Client: The chemical problem at this site is a mixed surface. Greasy helical side chains lie beside aspartates and arginines, so a binder has to bury oil without stranding charge. The target is the C-terminal domain-containing RNA polymerase alpha subunit from Microvirga, and the binder is a nanobody. The target chain reads: MHKGLFEDCEGPIRGLRLPLNAWNALDRENITTLAQLVAIADQVERLPGIGVKTALAIRTELDRIALLDARSA
The starting nanobody, numbered straight along the chain, reads: QVKLEESGGGLVQAGGSLRLSCAASGRTSYATLLGWFRQTPGKERELVAAIPIYQGTPHYADSVKGRFTISRDNAKSTVYLQMNSLKPEDTAVYYCAAFTLGLGLKYWGPGTQVTVSS

Here is the predicted structure of the unmutated complex.
Amino acid sequence: MHKGLFEDCEGPIRGLRLPLNAWNALDRENITTLAQLVAIADQVERLPGIGVKTALAIRTELDRIALLDARSA
Amino acid sequence: QVKLEESGGGLVQAGGSLRLSCAASGRTSYATLLGWFRQTPGKERELVAAIPIYQGTPHYADSVKGRFTISRDNAKSTVYLQMNSLKPEDTAVYYCAAFTLGLGLKYWGPGTQVTVSS
């Protein structure tokens, strides 16, 4: 059974799957590209509405797509 | 710009070990993944081992899992590949790589030859 059916979803940055509250916070801060997100990923908790848990989710997802990118190189 | 330089390659007998090093310099803060690739003539370059930078969980190709270990130092400017139980099929040019996910740029070292004799 699929748990947490609406926890992680696609959003404006193609290829990423994040919780809806993460997408909402990134949108409020006009972070709409992968380059913008990577530039602040080390300090993403500094954005309003992003706590420790959401920051971990963002960084974990960035690691996942970095590995996918490397496997397709 | 990121500059990568490998060292530690050479000739070794099957069953032996080698340790590759990769020194990274320049704008390394943009790297989202550091890794090792290898290539034999006439074949595509293949991923051997990688460390994404945020959580740092290593990833390995199935063919080297349990034999090779990727690591980086505390300063995060040097990446290592410890290669144990080497086989003739591990013979290849090994490349250090730094990928910048947000910029789409991929940086490569010049490569170091590893030759495993039977």
How does it sit on the target?

Consultant: Mostly through its three loops. In CDR1, the binder's L33 lies against the target's A66, L67 and A70. In CDR2, Y54 covers the target's A41, R59, L62 and D63, while Q55 meets T60 and D63. In CDR3, F99 reaches the target's A70 and A73, L101 sits among L34, I65, A66 and D69, and K106 forms a salt bridge with D69. The structures and the outcomes alike are computed; no experiment has tested any of them.

Client: Each mutation is judged against the running best, then. Start in CDR2. True or false: the Y54→V variant binds the target less tightly than the starting design does.

Consultant: True; it is predicted to bind far less tightly, so the starting design stays the running best. Y54 touches the target's A41, R59, L62 and D63, and its backbone hydrogen-bonds to D63. V54 keeps the first three contacts but loses D63 altogether, both the packing and the hydrogen bond. A likely reason is size: valine is too small to cover what the tyrosine ring covers.

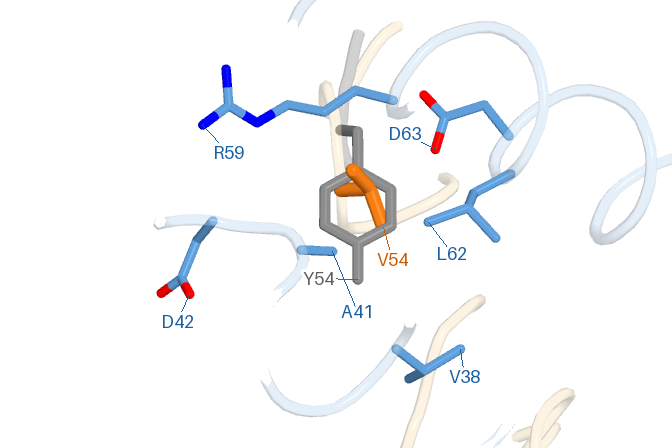
Y54→V in close-up, with the old side chain in gray, the new one in orange and target residues, including A41, R59, L62 and D63, in blue. In every panel, a dashed line is a polar contact in that particular model; only those that persist from model to model count as bonds in the text.

Client: Same position, with a small polar side chain. True or false: Y54→S would boost the binder's affinity for the target.

Consultant: False; predicted affinity goes down, and by a large margin. The running best is unchanged. The tyrosine's contacts with the target's A41, R59, L62 and D63 have no dependable replacement, because the model can't place S54 with any certainty. Serine probably offers too little surface to hold this spot.

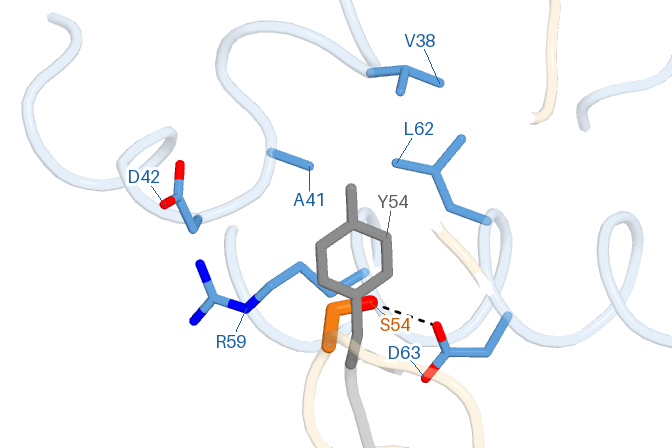
Y54→S in close-up, with target residues A41, R59, L62 and D63 among those drawn.

Client: Now CDR3. Claim: the L101→M variant and the running best bind the target about equally. True or false?

Consultant: False; the variant is predicted to bind worse, and it is set aside. L101 nestles among the target's L34, I65, A66 and D69. M101 keeps the first three and exchanges D69 for L62. That is nearly an even trade, so the contacts don't really explain the drop. Methionine's greater flexibility may play a part, but that is only an inference.

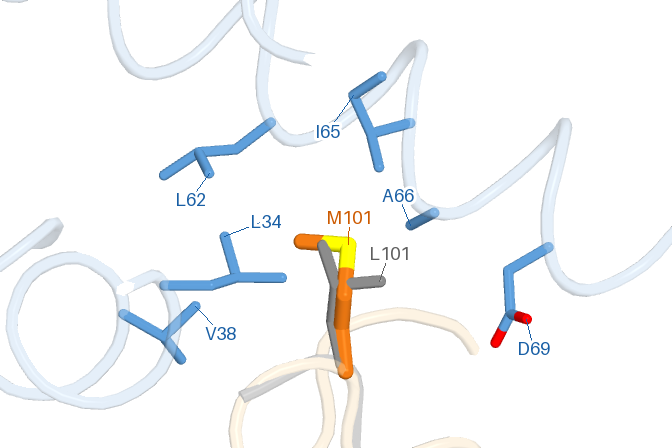
L101→M in close-up, with target residues L34, L62, I65, A66 and D69 among those drawn.

Client: On to CDR1. I'd be much obliged if you could tell me whether L33→D improves the affinity of this binder for the target.

Consultant: No, predicted affinity drops, and steeply; the running best stands. L33 rests on the target's A66, L67 and A70, an entirely nonpolar patch. With D33 the model finds no reliable position for the side chain. The probable reason is charge: a carboxylate gains nothing from alanine and leucine, and burying it is costly.

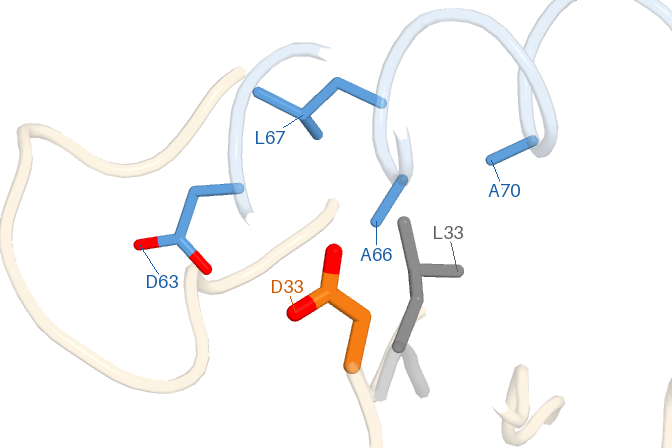
L33→D in close-up, with target residues D63, A66, L67 and A70 drawn.

Client: Back to position 54, this time with a smaller ring. True or false: the Y54→H variant binds the target less tightly than the running best does.

Consultant: True, it is expected to bind less tightly, and it isn't carried forward. H54 still lies against the target's A41 and R59, and its backbone keeps the hydrogen bond to D63. What goes is the side-chain packing on L62 and D63. Histidine's ring is smaller and more polar than tyrosine's, which probably suits a spot beside a leucine less well.

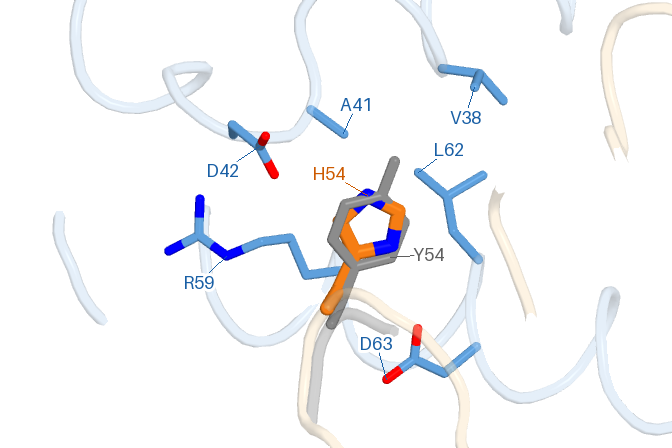
Y54→H in close-up, with target residues A41, R59, L62 and D63 among those drawn.

Client: Next door, then. True or false: Q55→H would boost the binder's affinity for the target.

Consultant: False; affinity is predicted to go down, and the running best remains as it was. Q55 packs against the target's T60 and D63, with a backbone hydrogen bond to D63. H55 keeps that bond and the T60 contact, gains L56 and R59, and gives up only its packing on D63. On contacts alone it looks no poorer, so they leave the result unexplained.

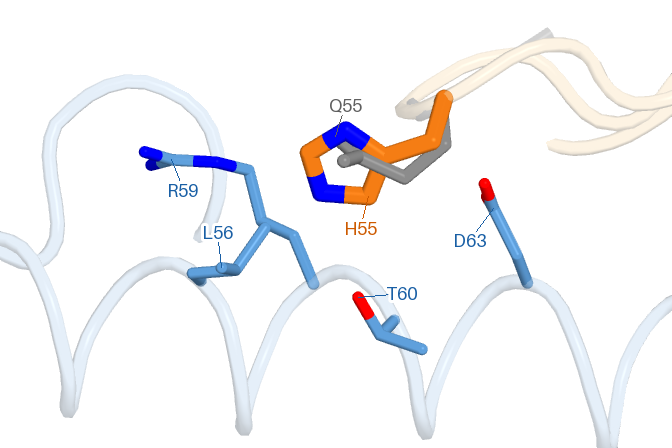
Q55→H in close-up, with target residues L56, R59, T60 and D63 drawn.

Client: CDR3 has a glycine at 102. Claim: the G102→M variant and the running best bind the target about equally. True or false?

Consultant: False; the variant is modelled as the weaker binder, and it is dropped. G102 only grazes the target's L34, A35 and V38. M102 settles properly against A35 and V38, and the binder's F99 picks up D69. More contact, then, yet a worse prediction. Perhaps the bulk costs more than the contacts return, though the contact pattern doesn't show where.

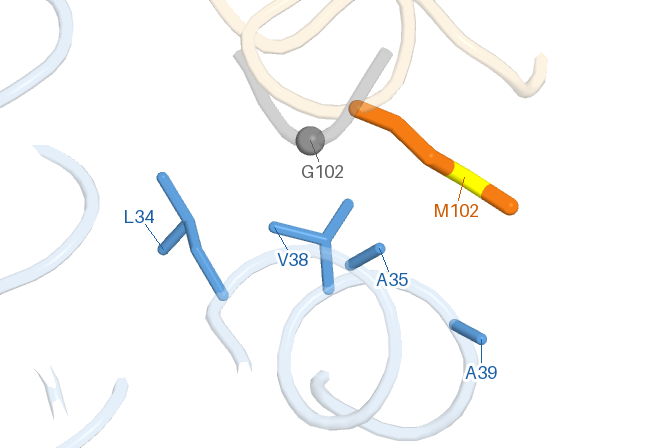
G102→M in close-up, with target residues L34, A35 and V38 among those drawn.

Client: Back in CDR1, I'd be much obliged if you could tell me whether T32→N improves the affinity of this binder for the target.

Consultant: Yes, predicted affinity improves, and N32 joins the running best. Oddly, the residue's own contact weakens: T32 packs on the target's V38, whereas N32 merely brushes V38 and A66. The gains are elsewhere in the binder, where F99 now reaches the target's D69 and L101 reaches L62. Those new contacts may account for the improvement, but how asparagine brings them about isn't clear.

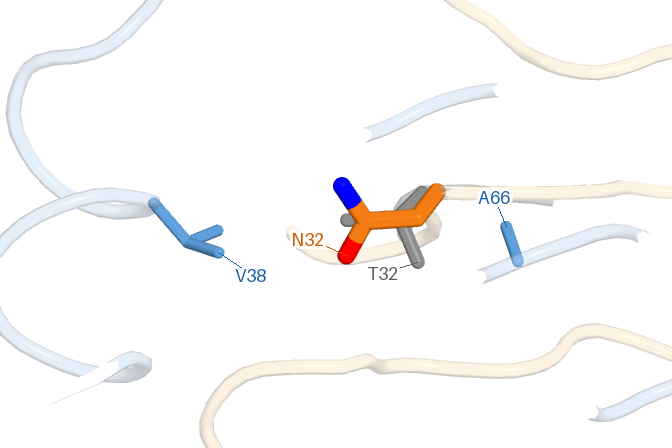
T32→N in close-up, with target residues V38 and A66 drawn.

Client: Now two mutations at once, both to larger aromatics. True or false: the L33→F plus Y54→W variant binds the target less tightly than the running best does.

Consultant: True, it is predicted to bind far less tightly, and neither mutation is kept. Before the change, L33 covers the target's A66, L67 and A70, and Y54 covers A41, R59, L62 and D63. Afterwards the model is unsure where either new side chain goes. Excess bulk is a plausible reason, but the two came together, so the blame can't be divided.

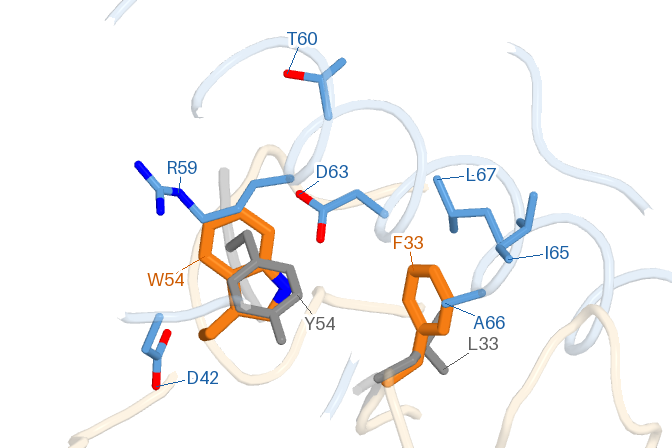
Y54→W and L33→F in close-up, laid onto the earlier design's pose, with target residues R59, D63, A66 and L67 among those drawn.

Client: Position 55 again. True or false: Q55→V would boost the binder's affinity for the target.

Consultant: True, affinity is predicted to go up, and V55 is carried forward. In the running best, Q55 touches the target's L56 and T60, with its backbone bonded to D63. V55 keeps T60 and that hydrogen bond but lets L56 go. Meanwhile the backbone of the binder's G56 gains its own hydrogen bond to D63, which is the likeliest source of the benefit.

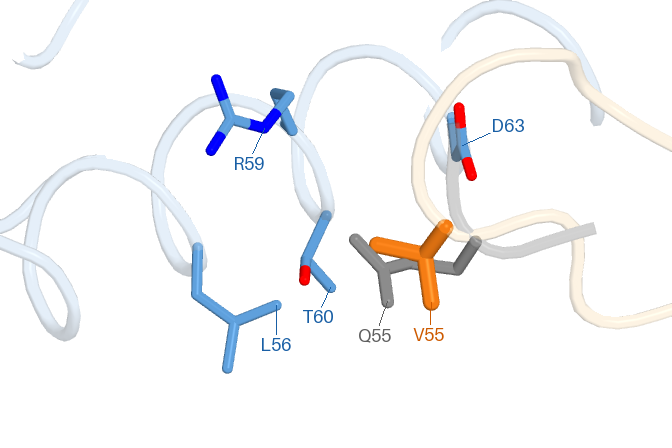
Q55→V in close-up, with target residues L56, R59, T60 and D63 drawn.

Client: Then the binder's own L34, in CDR1. Claim: the L34→I variant and the running best bind the target about equally. True or false?

Consultant: True, about equally, as far as the model can tell; the running best is kept without it. Neither the leucine nor the isoleucine has a lasting contact with the target, and the two are close in size and greasiness. The binder's P52 does lose its contact with the target's L67, apparently at little cost.

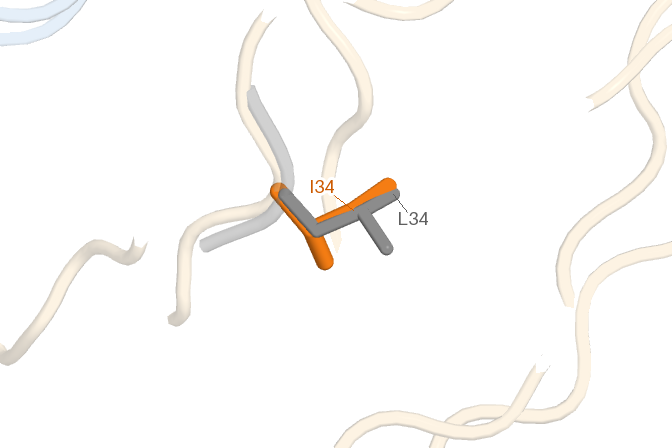
L34→I in the binder in close-up, with no target residue close enough to be drawn.

Client: Given the acidic D63 nearby, I'd be much obliged if you could tell me whether V55→K improves the affinity of this binder for the target.

Consultant: No, predicted affinity drops, and V55 stays. K55 holds on to the target's T60 and the backbone hydrogen bond to D63, and even touches L56. It forms no salt bridge with D63, however, and G56's backbone hydrogen bond to D63 disappears. Losing that bond is the probable reason.

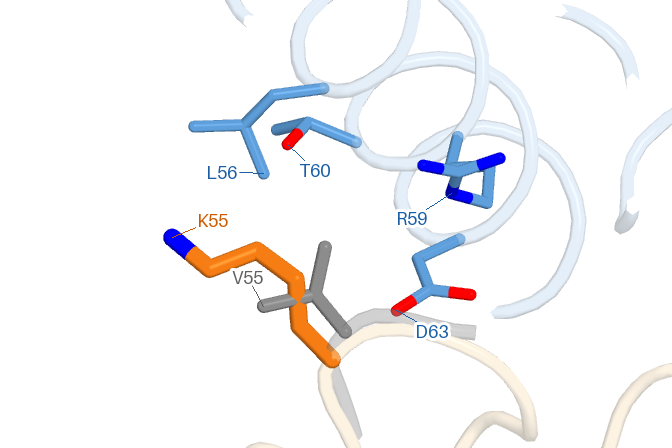
V55→K in close-up, with target residues L56, R59, T60 and D63 drawn.

Client: Position 54 once more, removing only the hydroxyl. True or false: the Y54→F variant binds the target less tightly than the running best does.

Consultant: False; binding is predicted to be roughly equal, and Y54 is retained. F54 keeps the target's A41, R59 and L62 and the backbone hydrogen bond to D63, swapping side-chain packing on D63 for packing on D42. It seems the aromatic ring matters more here than the hydroxyl.

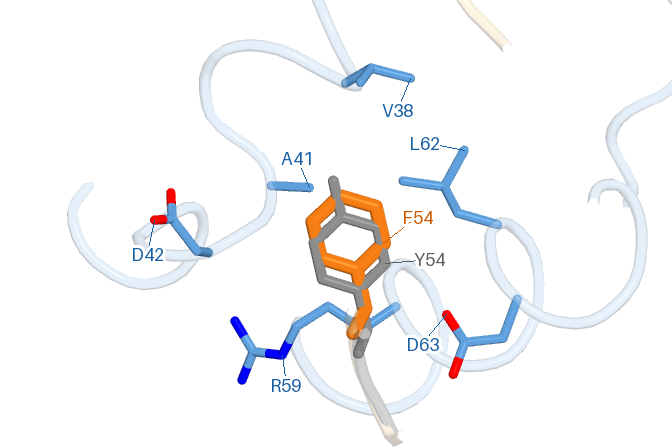
Y54→F in close-up, with target residues A41, D42, R59, L62 and D63 among those drawn.

Client: Another pair, in CDR3. True or false: F99→G together with G102→K would boost the binder's affinity for the target.

Consultant: False; affinity is predicted to go down sharply, and both are rejected. F99 packs on the target's D69, A70 and A73, while G102 just skims L34 and A35. Neither replacement can be placed with confidence. Glycine has no side chain to fill the space left by phenylalanine, which probably hurts, but the lysine's share can't be separated out.

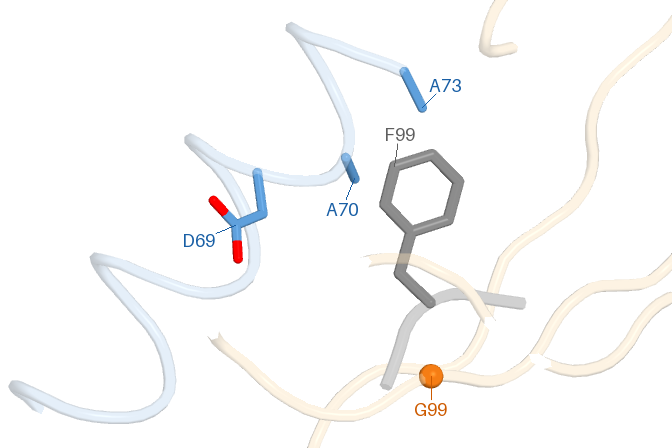
F99→G in close-up, with target residues D69, A70 and A73 drawn.

Client: What about the glycine in CDR2? Claim: the G56→K variant and the running best bind the target about equally. True or false?

Consultant: False; the variant is predicted to bind much worse, and G56 stays. G56 gives the target's D63 a backbone hydrogen bond, and K56 only skirts that residue. V55 gains packing on D63, and P52 loses L67. The missing hydrogen bond is the likely culprit, and lysine's positive charge evidently doesn't make up for it.

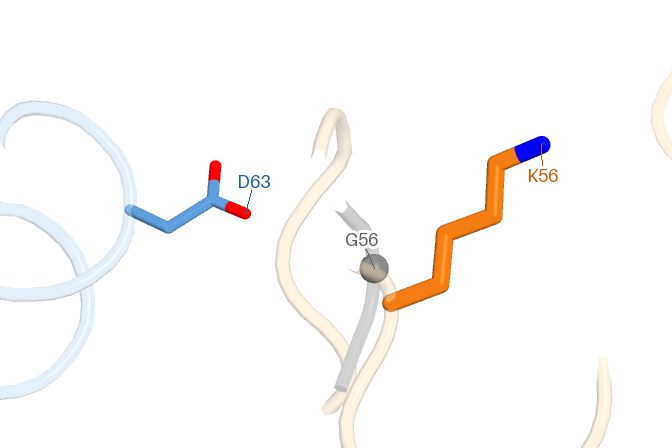
G56→K in close-up, with target residue D63 drawn.

Client: One more CDR2 lysine, paired with a CDR1 change. I'd be much obliged if you could tell me whether L34→I plus I53→K improves the affinity of this binder for the target.

Consultant: Yes, predicted affinity improves, and both mutations enter the running best. I53 only grazes the target's D63, whereas K53 forms a salt bridge with D42. Y54 also gains a hydrogen bond to D42 and packs on it, giving up its packing on D63; P52 loses L67. The binder's L34→I alone is predicted to be neutral on this same background, so the gain probably comes from K53, whose positive charge suits an aspartate.

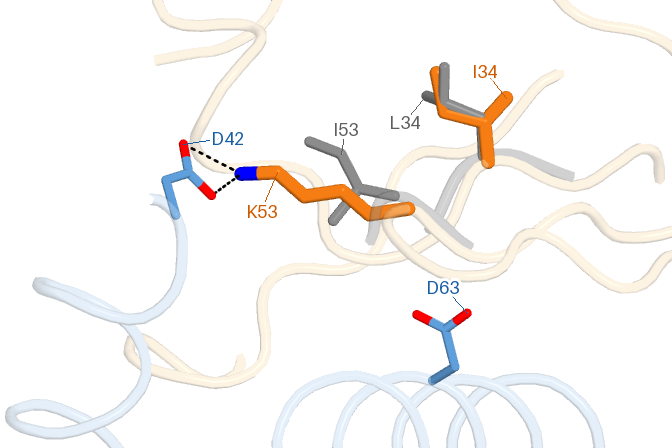
I53→K and the binder's L34→I in close-up, with target residues D42 and D63 drawn.

Client: And another pair, in CDR1 and CDR3. True or false: the A31→I plus G104→N variant binds the target less tightly than the running best does.

Consultant: False; binding is predicted to be roughly equal, and neither mutation is adopted. Neither position has a steady contact with the target before or after, which fits the level result.

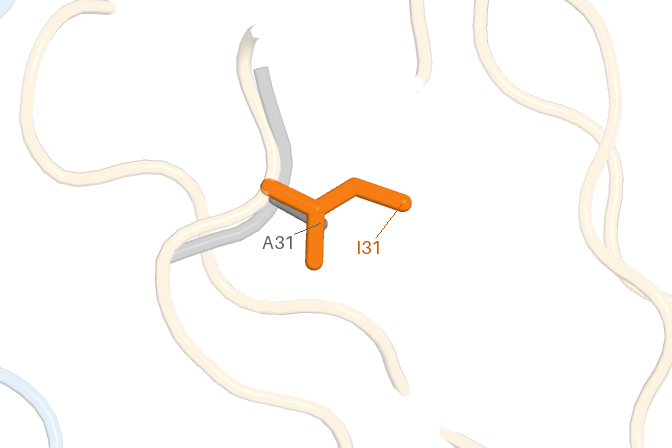
A31→I in close-up, with no target residue close enough to be drawn.

Client: Which design comes out best overall?

Consultant: The one with T32→N, Q55→V, L34→I and I53→K, predicted to bind far better than the starting design. Whether it truly binds is unknown. Its sequence: QVKLEESGGGLVQAGGSLRLSCAASGRTSYANLIGWFRQTPGKERELVAAIPKYVGTPHYADSVKGRFTISRDNAKSTVYLQMNSLKPEDTAVYYCAAFTLGLGLKYWGPGTQVTVSS

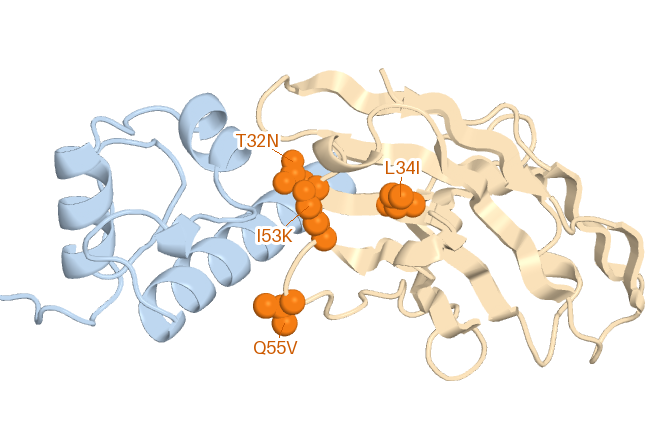
The whole final complex, with the target in pale blue, the binder in pale orange and the side chains that differ from the start as orange spheres.

Client: So what does this target want from a binder?

Consultant: The predictions favor a greasy core with a few well-placed polar contacts. L33 should stay aliphatic over the target's A66, L67 and A70; aspartate fails there, and phenylalanine is tested only alongside Y54→W. Position 54 wants a tyrosine or phenylalanine ring. Valine, serine and histidine all fall short, and tryptophan remains unresolved.

At 55, valine is favored over glutamine, histidine and lysine. Keep G56, whose backbone bonds to D63. Lysine works at 53, where it can reach D42, but not at 55 or 56, so a nearby acid alone doesn't justify a positive charge.

In CDR3, leucine beats methionine at 101, and G102 is better left without methionine's bulk. F99 looks important against D69, A70 and A73, though its only test also changes G102. Asparagine is preferred to threonine at 32, for reasons the contacts only partly show. The binder's position 34 tolerates isoleucine, and changing 31 and 104 together makes little difference; none of the three steadily touches the target.

Above all, avoid putting charge on the greasy patch, shrinking the ring at 54 or giving up the backbone bonds to D63.